Side-chain choices for a minibinder against a transcriptional regulator

The helical surface of this target, a transcriptional regulator, sets oily side chains close beside charged ones. A binder has to cover the nonpolar patches while leaving each nearby charge either a partner or access to water.

Target sequence: MSHTIRNKDKLLTRIRRLKGQMEAVERALDDAKPCGEVLQLLASVRGALSGLTGEVMQEHLHEHVVHAENEDERARAAEELAQVLKTYIR

Starting 75-residue minibinder: SMTTKEKIGANVKRIFELLDELEGKAEEYKAAGDGAPSAQQSRQQVEILNVMIGIFDTIDELMRNVVKYAIEEAQ

A model of the two together, with the target as the first chain:
């Protein structure tokens, strides 16, 4: 058992951070901030969302492909993840 | 017909709804990973991951809409 609870909670932590960033967007809209400020906040959210997507896929790859119990499970997990990538990278 | 400002607000509200759904799916993903390792567990997590990826795509599309509308409003 090499991984910790903190590794498994990383996904939720990043989603919570994304929600906080979107709360800043909402506050800027409610406060009638200049449009450029809203756009800068949204660009940051888009970057964070893209990074989160990559991290989820990387964690799944490590947990289920790299550290698979045997060769058959590794091949199966890799094929399943490849199908996810085809859906995402269209 | 909706104004550009109203379109921005509607898209932002939808993004919040999707982020709430994403958090729920992430909790399901983590919970599905808590049991003993198995092929069924991996397939269940992939199914949840596919839903999460779909949510990511939709949020990205909505943000692109907001950027487009905000540029139009500034002109």
């Amino acid at each position: 058992m090499s991984h910790t609870i903190r590794n498994k909670d990383k996904l939720l932590t990043r989603i919570r951070r994304l929600k906080g960033q979107m709360e800043a967007v909402e506050r800027a809209l409610d406060d009638a901030k200049p449009c450029g400020e809203v756009l800068q906040l949204l660009a940051s959210v888009r970057g964070a969302l893209s990074g989160l997507t990559g991290e989820v896929m990387q964690e799944h790859l490590h947990e289920h492909v790299v550290h698979a119990e045997n060769e058959d499970e590794r091949a199966r997990a890799a094929e399943e993840l490849a199908q996810v990538l085809k859906t995402y990278i269209r | 017909s909706m104004t550009t400002k109203e379109k921005i607000g509607a898209n932002v509200k939808r993004i919040f709804e999707l982020l709430d759904e994403l958090e729920g799916k992430a909790e399901e993903y983590k919970a599905a990973g808590d049991g003993a390792p198995s092929a069924q567990q991996s397939r269940q997590q992939v199914e949840i991951l596919n839903v999460m990826i779909g949510i990511f795509d939709t949020i990205d599309e909505l943000m692109r809409n907001v950027v487009k509308y905000a540029i139009e409003e500034a002109q």

All structures here are computed, and the binding outcomes come from scoring their interfaces rather than from measurement. Each variant is built on, and compared with, the baseline, meaning the best design so far. Substitutions are always in the binder.

1. Binder Y29, in helix 1, hydrogen-bonds to target H60. Where does Y29L stand relative to the baseline? Prediction: level with it. Leucine rests against target K8 and makes a backbone hydrogen bond to it, perhaps offsetting the lost bond. The substitution is not kept.

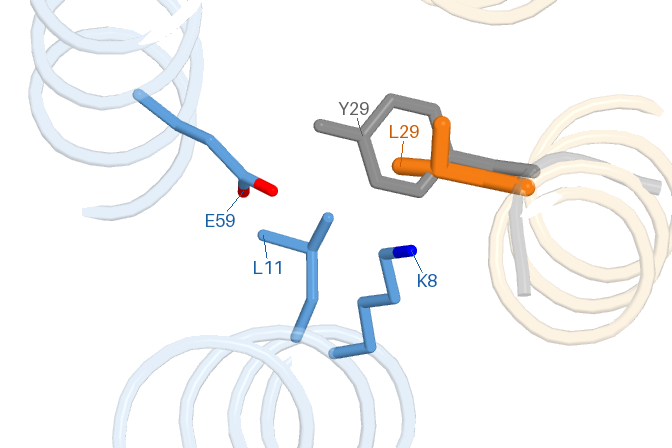
Y29L near target K8, L11 and E59, with the old binder overlaid on the new pose, the old side chain gray, the new one orange and target residues blue. These views use one predicted model apiece and draw its polar contacts as dashes; only those that persist from model to model count as bonds in the text.

2. Binder D20, in helix 1, forms a salt bridge with target K19. If we make D20E, do we lose affinity? Prediction: no, affinity is kept. Glutamate forms the same bridge, suggesting that the flexible lysine accommodates either length of acid. The baseline stands.

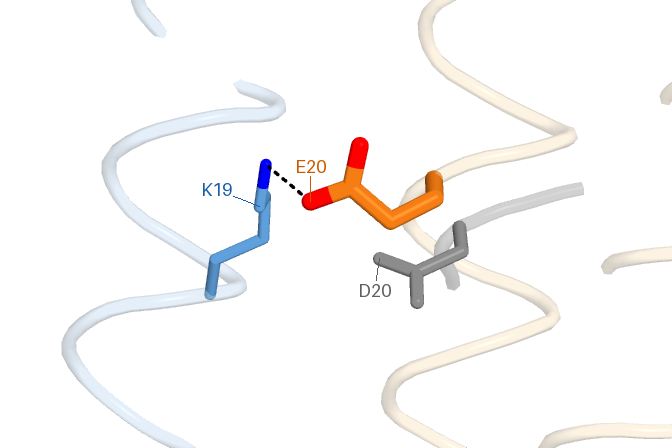
D20E beside target K19.

3. Binder S42, in helix 2, touches target H64 and hydrogen-bonds to target E80. Is S42I a gain, a loss or neutral for binding? Prediction: a loss. Isoleucine contacts target H64 and E73, but has no hydroxyl to offer E80. A nonpolar branch probably suits this polar patch poorly, and serine stays.

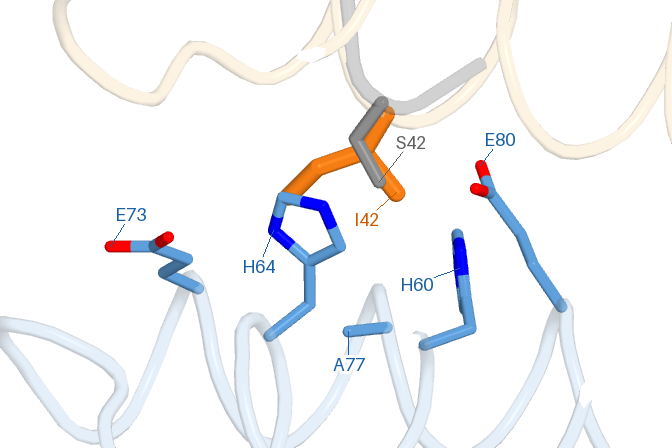
S42I among target H60, H64, E73, A77 and E80.

4. Binder A26 in helix 1 touches target L11, while V66 in helix 2 touches target L42. How does A26V+V66R fare against the baseline? Prediction: it fares worse. Valine reaches target L11, L12 and I15, and arginine still meets target L42. Crowding at position 26 or a charge beside leucine could be responsible, but the pair does not separate these causes. Neither is kept.

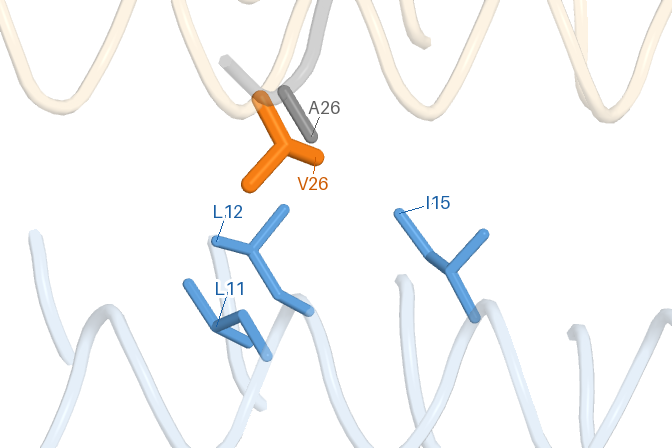
A26V with target L11, L12 and I15.

5. In helix 1, binder V12 grazes target M22 and L29, and F16 lies across target M22, E23 and E26. What is the effect of V12Y+F16V on binding? Prediction: strongly negative. Tyrosine contacts target M22 and hydrogen-bonds to target E26, while valine at 16 finds no lasting partner. The tyrosine may fail to replace the lost ring's coverage, or may itself fit badly. Both are discarded.

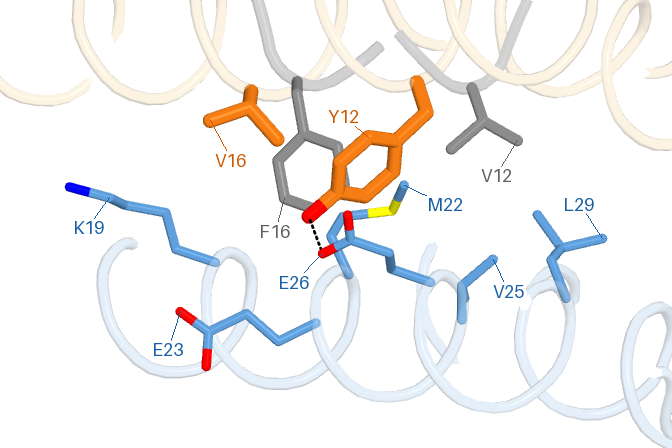
V12Y+F16V with target K19, M22, E23, V25, E26 and L29.

6. Binder E23 in helix 1 pairs with target K19, and D34 in the loop only brushes target K8. What does E23I+D34E do to binding? Prediction: nothing notable. Isoleucine meets target I15, and the loop glutamate makes no consistent contact. Nonpolar contact may compensate for the missing salt bridge. The baseline is unchanged.

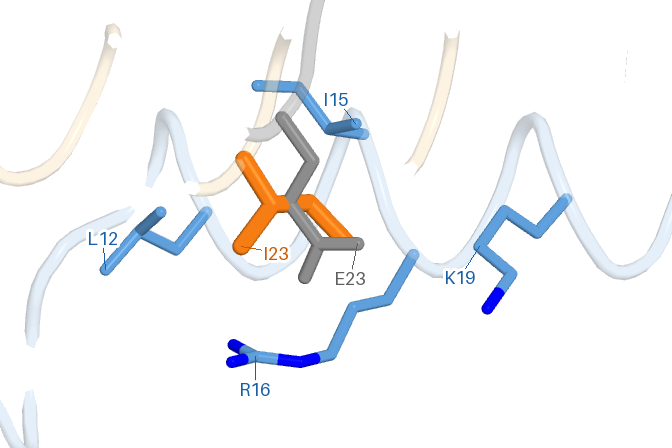
E23I with target L12, I15, R16 and K19.

7. In helix 2, binder Q45 hydrogen-bonds to target H64, and L49 sits against target V56 and V84. Where does Q45R+L49A stand? Prediction: level with the baseline. Arginine bridges to target E59 but approaches the positive target K8, while alanine scarcely reaches target V56. Gains and losses may cancel, and neither substitution is adopted.

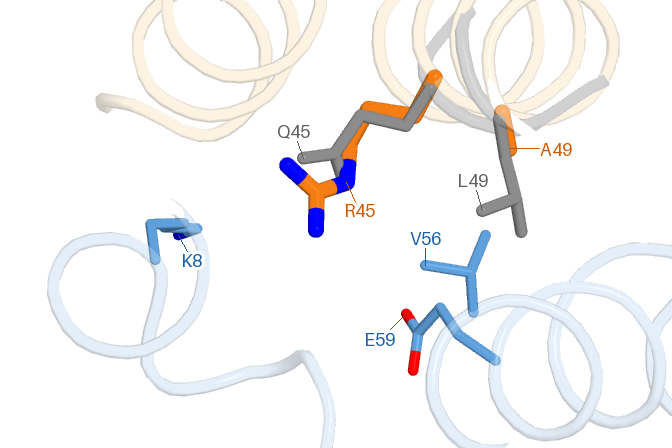
Q45R+L49A near target K8, V56 and E59, with the old binder overlaid on the new pose.

8. Binder K68 and E73, in helix 2, have no stable contact with the target. If we make K68R+E73Q, do we lose affinity? Prediction: no, we gain it. The new residues do not engage the target either, so contacts leave this result unexplained. The variant becomes the baseline.

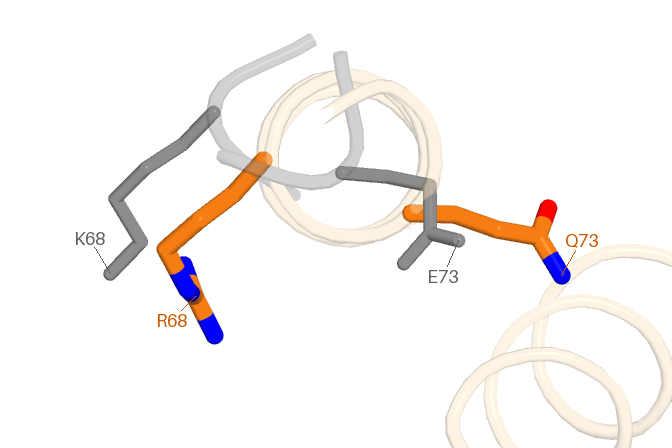
K68R+E73Q, with no target residue near enough to draw.

9. Binder A26 touches target L11, and D60 in helix 2 forms a salt bridge with target R46. Is A26Y+D60E a gain, a loss or neutral? Prediction: a loss. Tyrosine covers target L11, L12 and I15 and hydrogen-bonds to target E59. Glutamate touches target L49 instead of bridging to R46, and binder E27 loses its contact with target L12. The broken bridge, bulk at position 26, or both may be to blame. The pair is dropped.

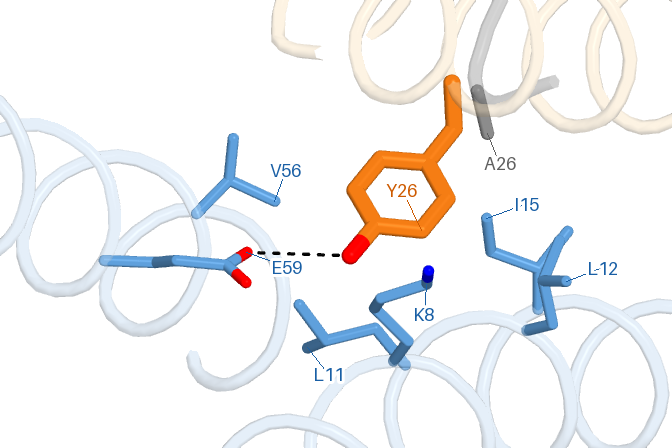
A26Y among target K8, L11, L12, I15, V56 and E59.

10. Binder N50, in helix 2, makes only glancing contact with target V84. How does N50F fare? Prediction: about as well as the baseline. The ring settles against target Q83 and V84, but the added contact brings no clear computed benefit. Asparagine remains in the baseline.

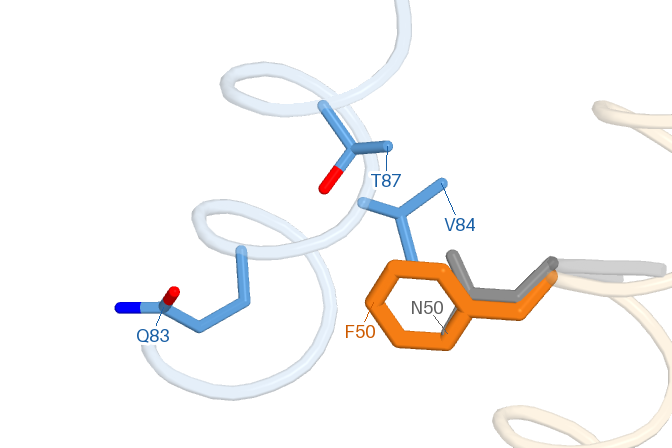
N50F with target Q83, V84 and T87.

11. Binder F56, in helix 2, rests on target L49, L52 and T53. What is the effect of F56Y on binding? Prediction: neutral. Tyrosine contacts target L49, S50 and Y88, apparently trading one patch for a comparable one. It is not carried forward.

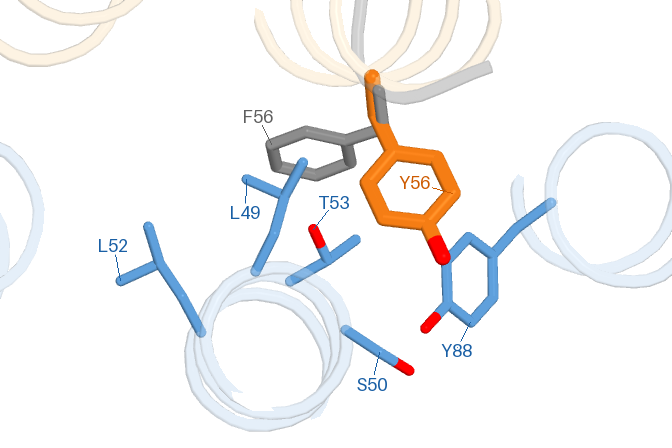
F56Y with target L49, S50, L52, T53 and Y88.

12. Binder F56 still lies against target L49, L52 and T53. What does F56L do to binding? Prediction: it strengthens binding. Leucine keeps those partners while contacts elsewhere rearrange: binder Y29 moves its hydrogen bond from target H60 to E59, binder A26 shifts from target L11 to L12, and binder Q45 loses its bond to target H64. The smaller hydrophobic side chain may let the helices seat more comfortably. This is the new baseline.

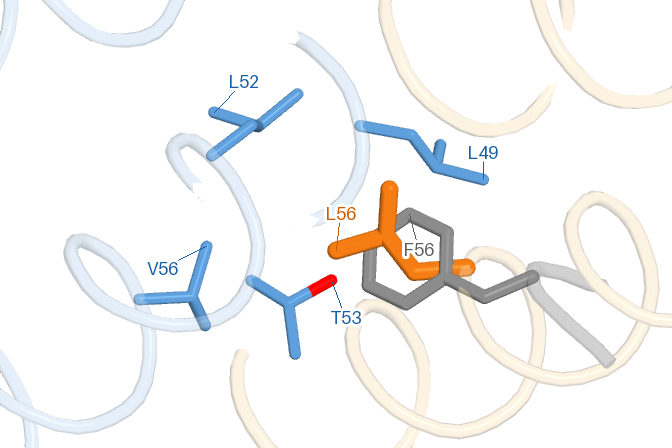
F56L with target L49, L52, T53 and V56.

13. Binder L22 in helix 1 touches target I15, and N50 now hydrogen-bonds to target H60 and E80. Where does L22Q+N50F stand? Prediction: ahead of the baseline. Glutamine stays against target I15, and the ring covers target Q83, V84 and T87. The pose shifts, bringing binder V12 onto target E26 and parting binder Y29 from target E59. N50F alone is neutral on an earlier baseline, so the gain could reflect L22Q, the combination or the changed setting. Both are carried forward.

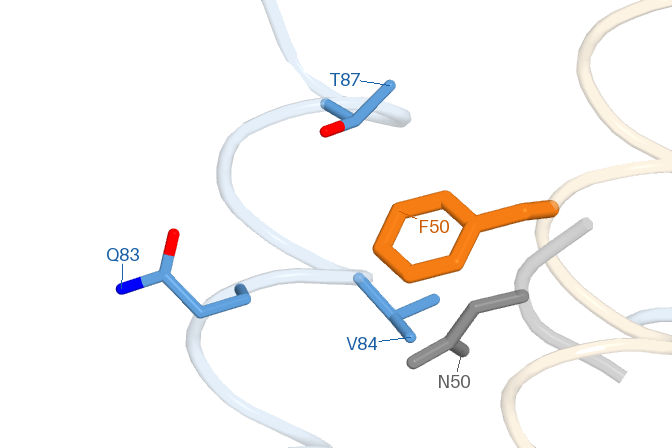
N50F near target Q83, V84 and T87, with the old binder overlaid on the new pose.

14. Binder D34 now hydrogen-bonds to target S2 and touches target T4 and I5. Does D34L cost affinity? Prediction: no, affinity is kept. Leucine lies against target M1 and I5, so nonpolar contact may stand in for the hydrogen bond. Aspartate stays.

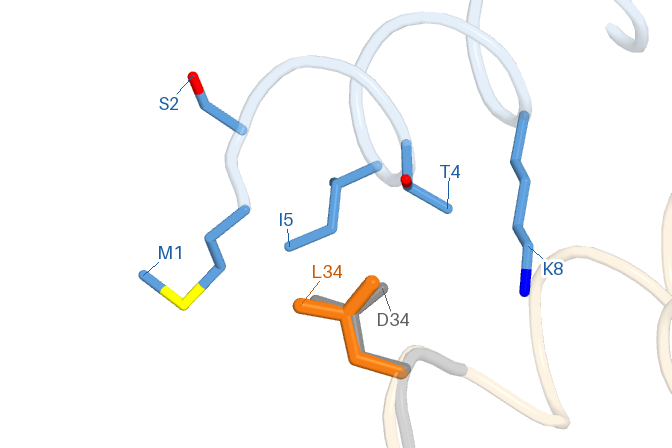
D34L with target M1, S2, T4, I5 and K8.

15. Binder E27 in helix 1 touches target L12 and bridges to target R16, while Q45 touches target H60 and hydrogen-bonds to target H64. Is E27W+Q45N a gain, a loss or neutral? Prediction: neutral. Tryptophan retains target L12 without the bridge, and asparagine hydrogen-bonds to target H60. A restored bond from binder Y29 to target E59 may help balance the losses. The baseline holds.

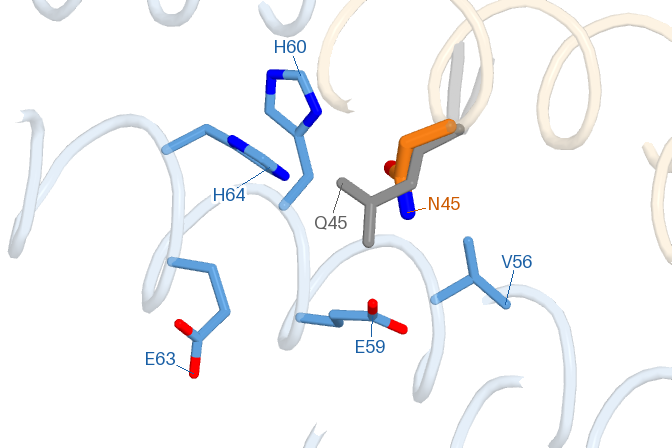
Q45N with target V56, E59, H60, E63 and H64.

16. Binder E23 now lies against target R16 and forms salt bridges with target R16 and K19. How does E23D fare? Prediction: far worse. The variant yields no reliable pose, so its contacts are unknown, and it is discarded. Lost bridges alone are a doubtful explanation, since E23I+D34E is tolerated on the starting design. Aspartate may be too short to bridge well while lacking isoleucine's nonpolar surface, and it also forms helices less readily.

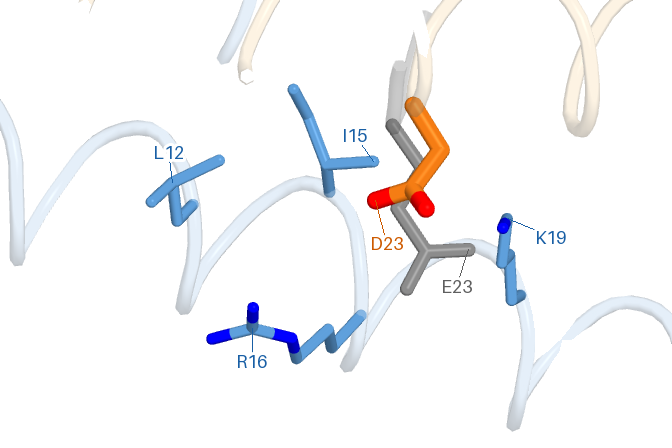
E23D with target L12, I15, R16 and K19.

17. Binder Y29 now contacts target K8 and L11, and D34 engages target S2, T4 and I5. What is the effect of Y29L+D34E on binding? Prediction: neutral. Leucine retains target K8, while glutamate keeps the hydrogen bond to target S2 and the contact with I5. These surviving interactions seem sufficient. Neither substitution is kept.

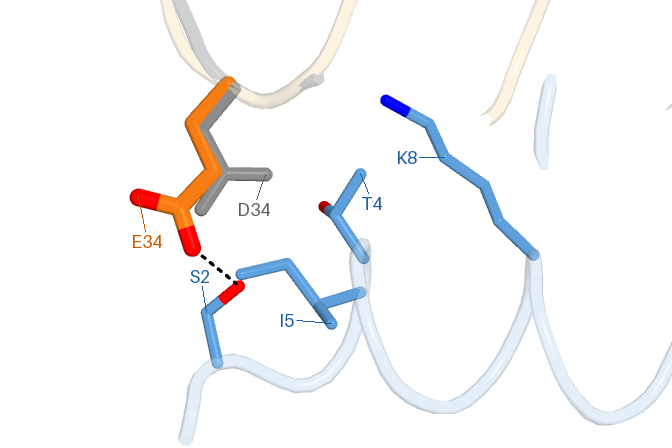
D34E with target S2, T4, I5 and K8.

18. Binder Q41, in helix 2, only skims target T4, K8 and H64. What does Q41E do to binding? Prediction: binding holds steady. Glutamate gains a salt bridge with target K8, but binder Q45 loses its hydrogen bond to target H64, possibly an even exchange. The baseline stands.

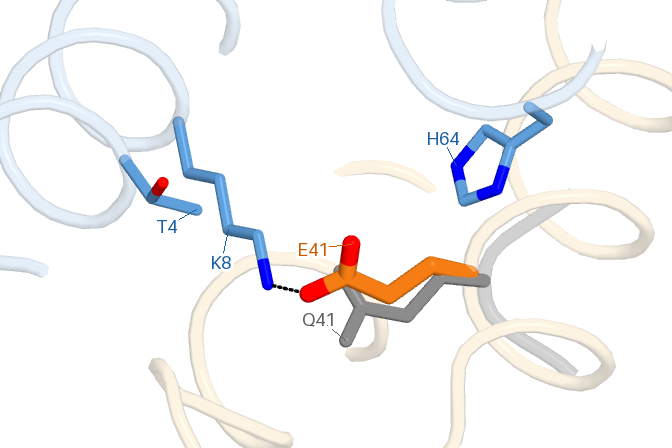
Q41E with target T4, K8 and H64.

19. Binder I53, in helix 2, leans on target T87 and Y88. Where does I53V stand relative to the baseline? Prediction: level with it. Valine keeps both partners, suggesting that isoleucine's extra carbon adds little. The substitution is not adopted.

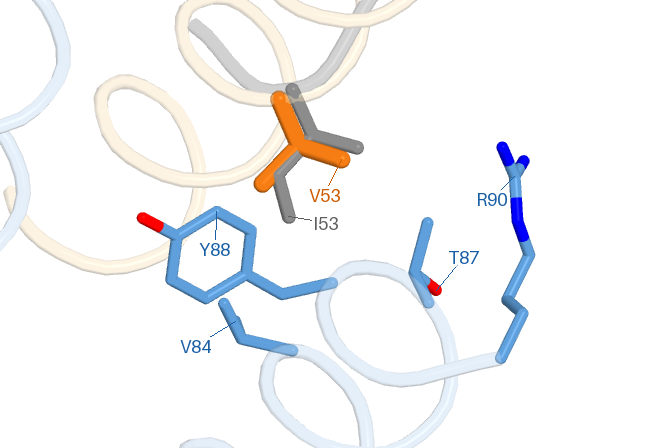
I53V with target V84, T87, Y88 and R90.

The best design overall is variant 13, which carries L22Q+N50F+F56L+K68R+E73Q. It is predicted to bind far better than the start, and its interface is modelled with confidence.

Final sequence: SMTTKEKIGANVKRIFELLDEQEGKAEEYKAAGDGAPSAQQSRQQVEILFVMIGILDTIDELMRNVVRYAIEQAQ

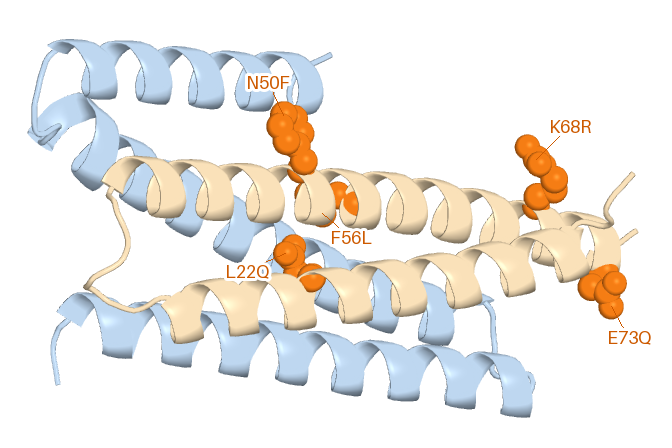
The whole final complex, with the target pale blue, the binder pale orange and side chains that differ from the start as orange spheres.

The predictions favor two binder helices with a nonpolar face and polar partners along its edges. On helix 1, binder I15, F16 and L19 gather around target M22. On helix 2, binder L49, F50 and I53 cover the patch around target V84, T87 and Y88, while binder L62, M63, V66 and V67 cover the region of target L39 and L42. The clearest single preference is at binder position 56, beside target L49, where leucine is favored over an aromatic ring. Binder Q22 with F50, and R68 with Q73, are supported only as pairs.

Around this face, the favored design sets binder D20, E23 and E27 against target R16 and K19, binder D57 against target R90, and binder D60 against target R46. Position 42 does better with a small hydrogen-bonding side chain, whereas binder positions 29, 34, 41 and 45 tolerate the alternatives tried. The predictions argue most directly against aspartate at binder position 23 and isoleucine at 42. Less certainly, because the evidence comes from paired substitutions, they favor keeping binder position 26 small, 16 aromatic, 60 as aspartate, and 12 and 66 as valine.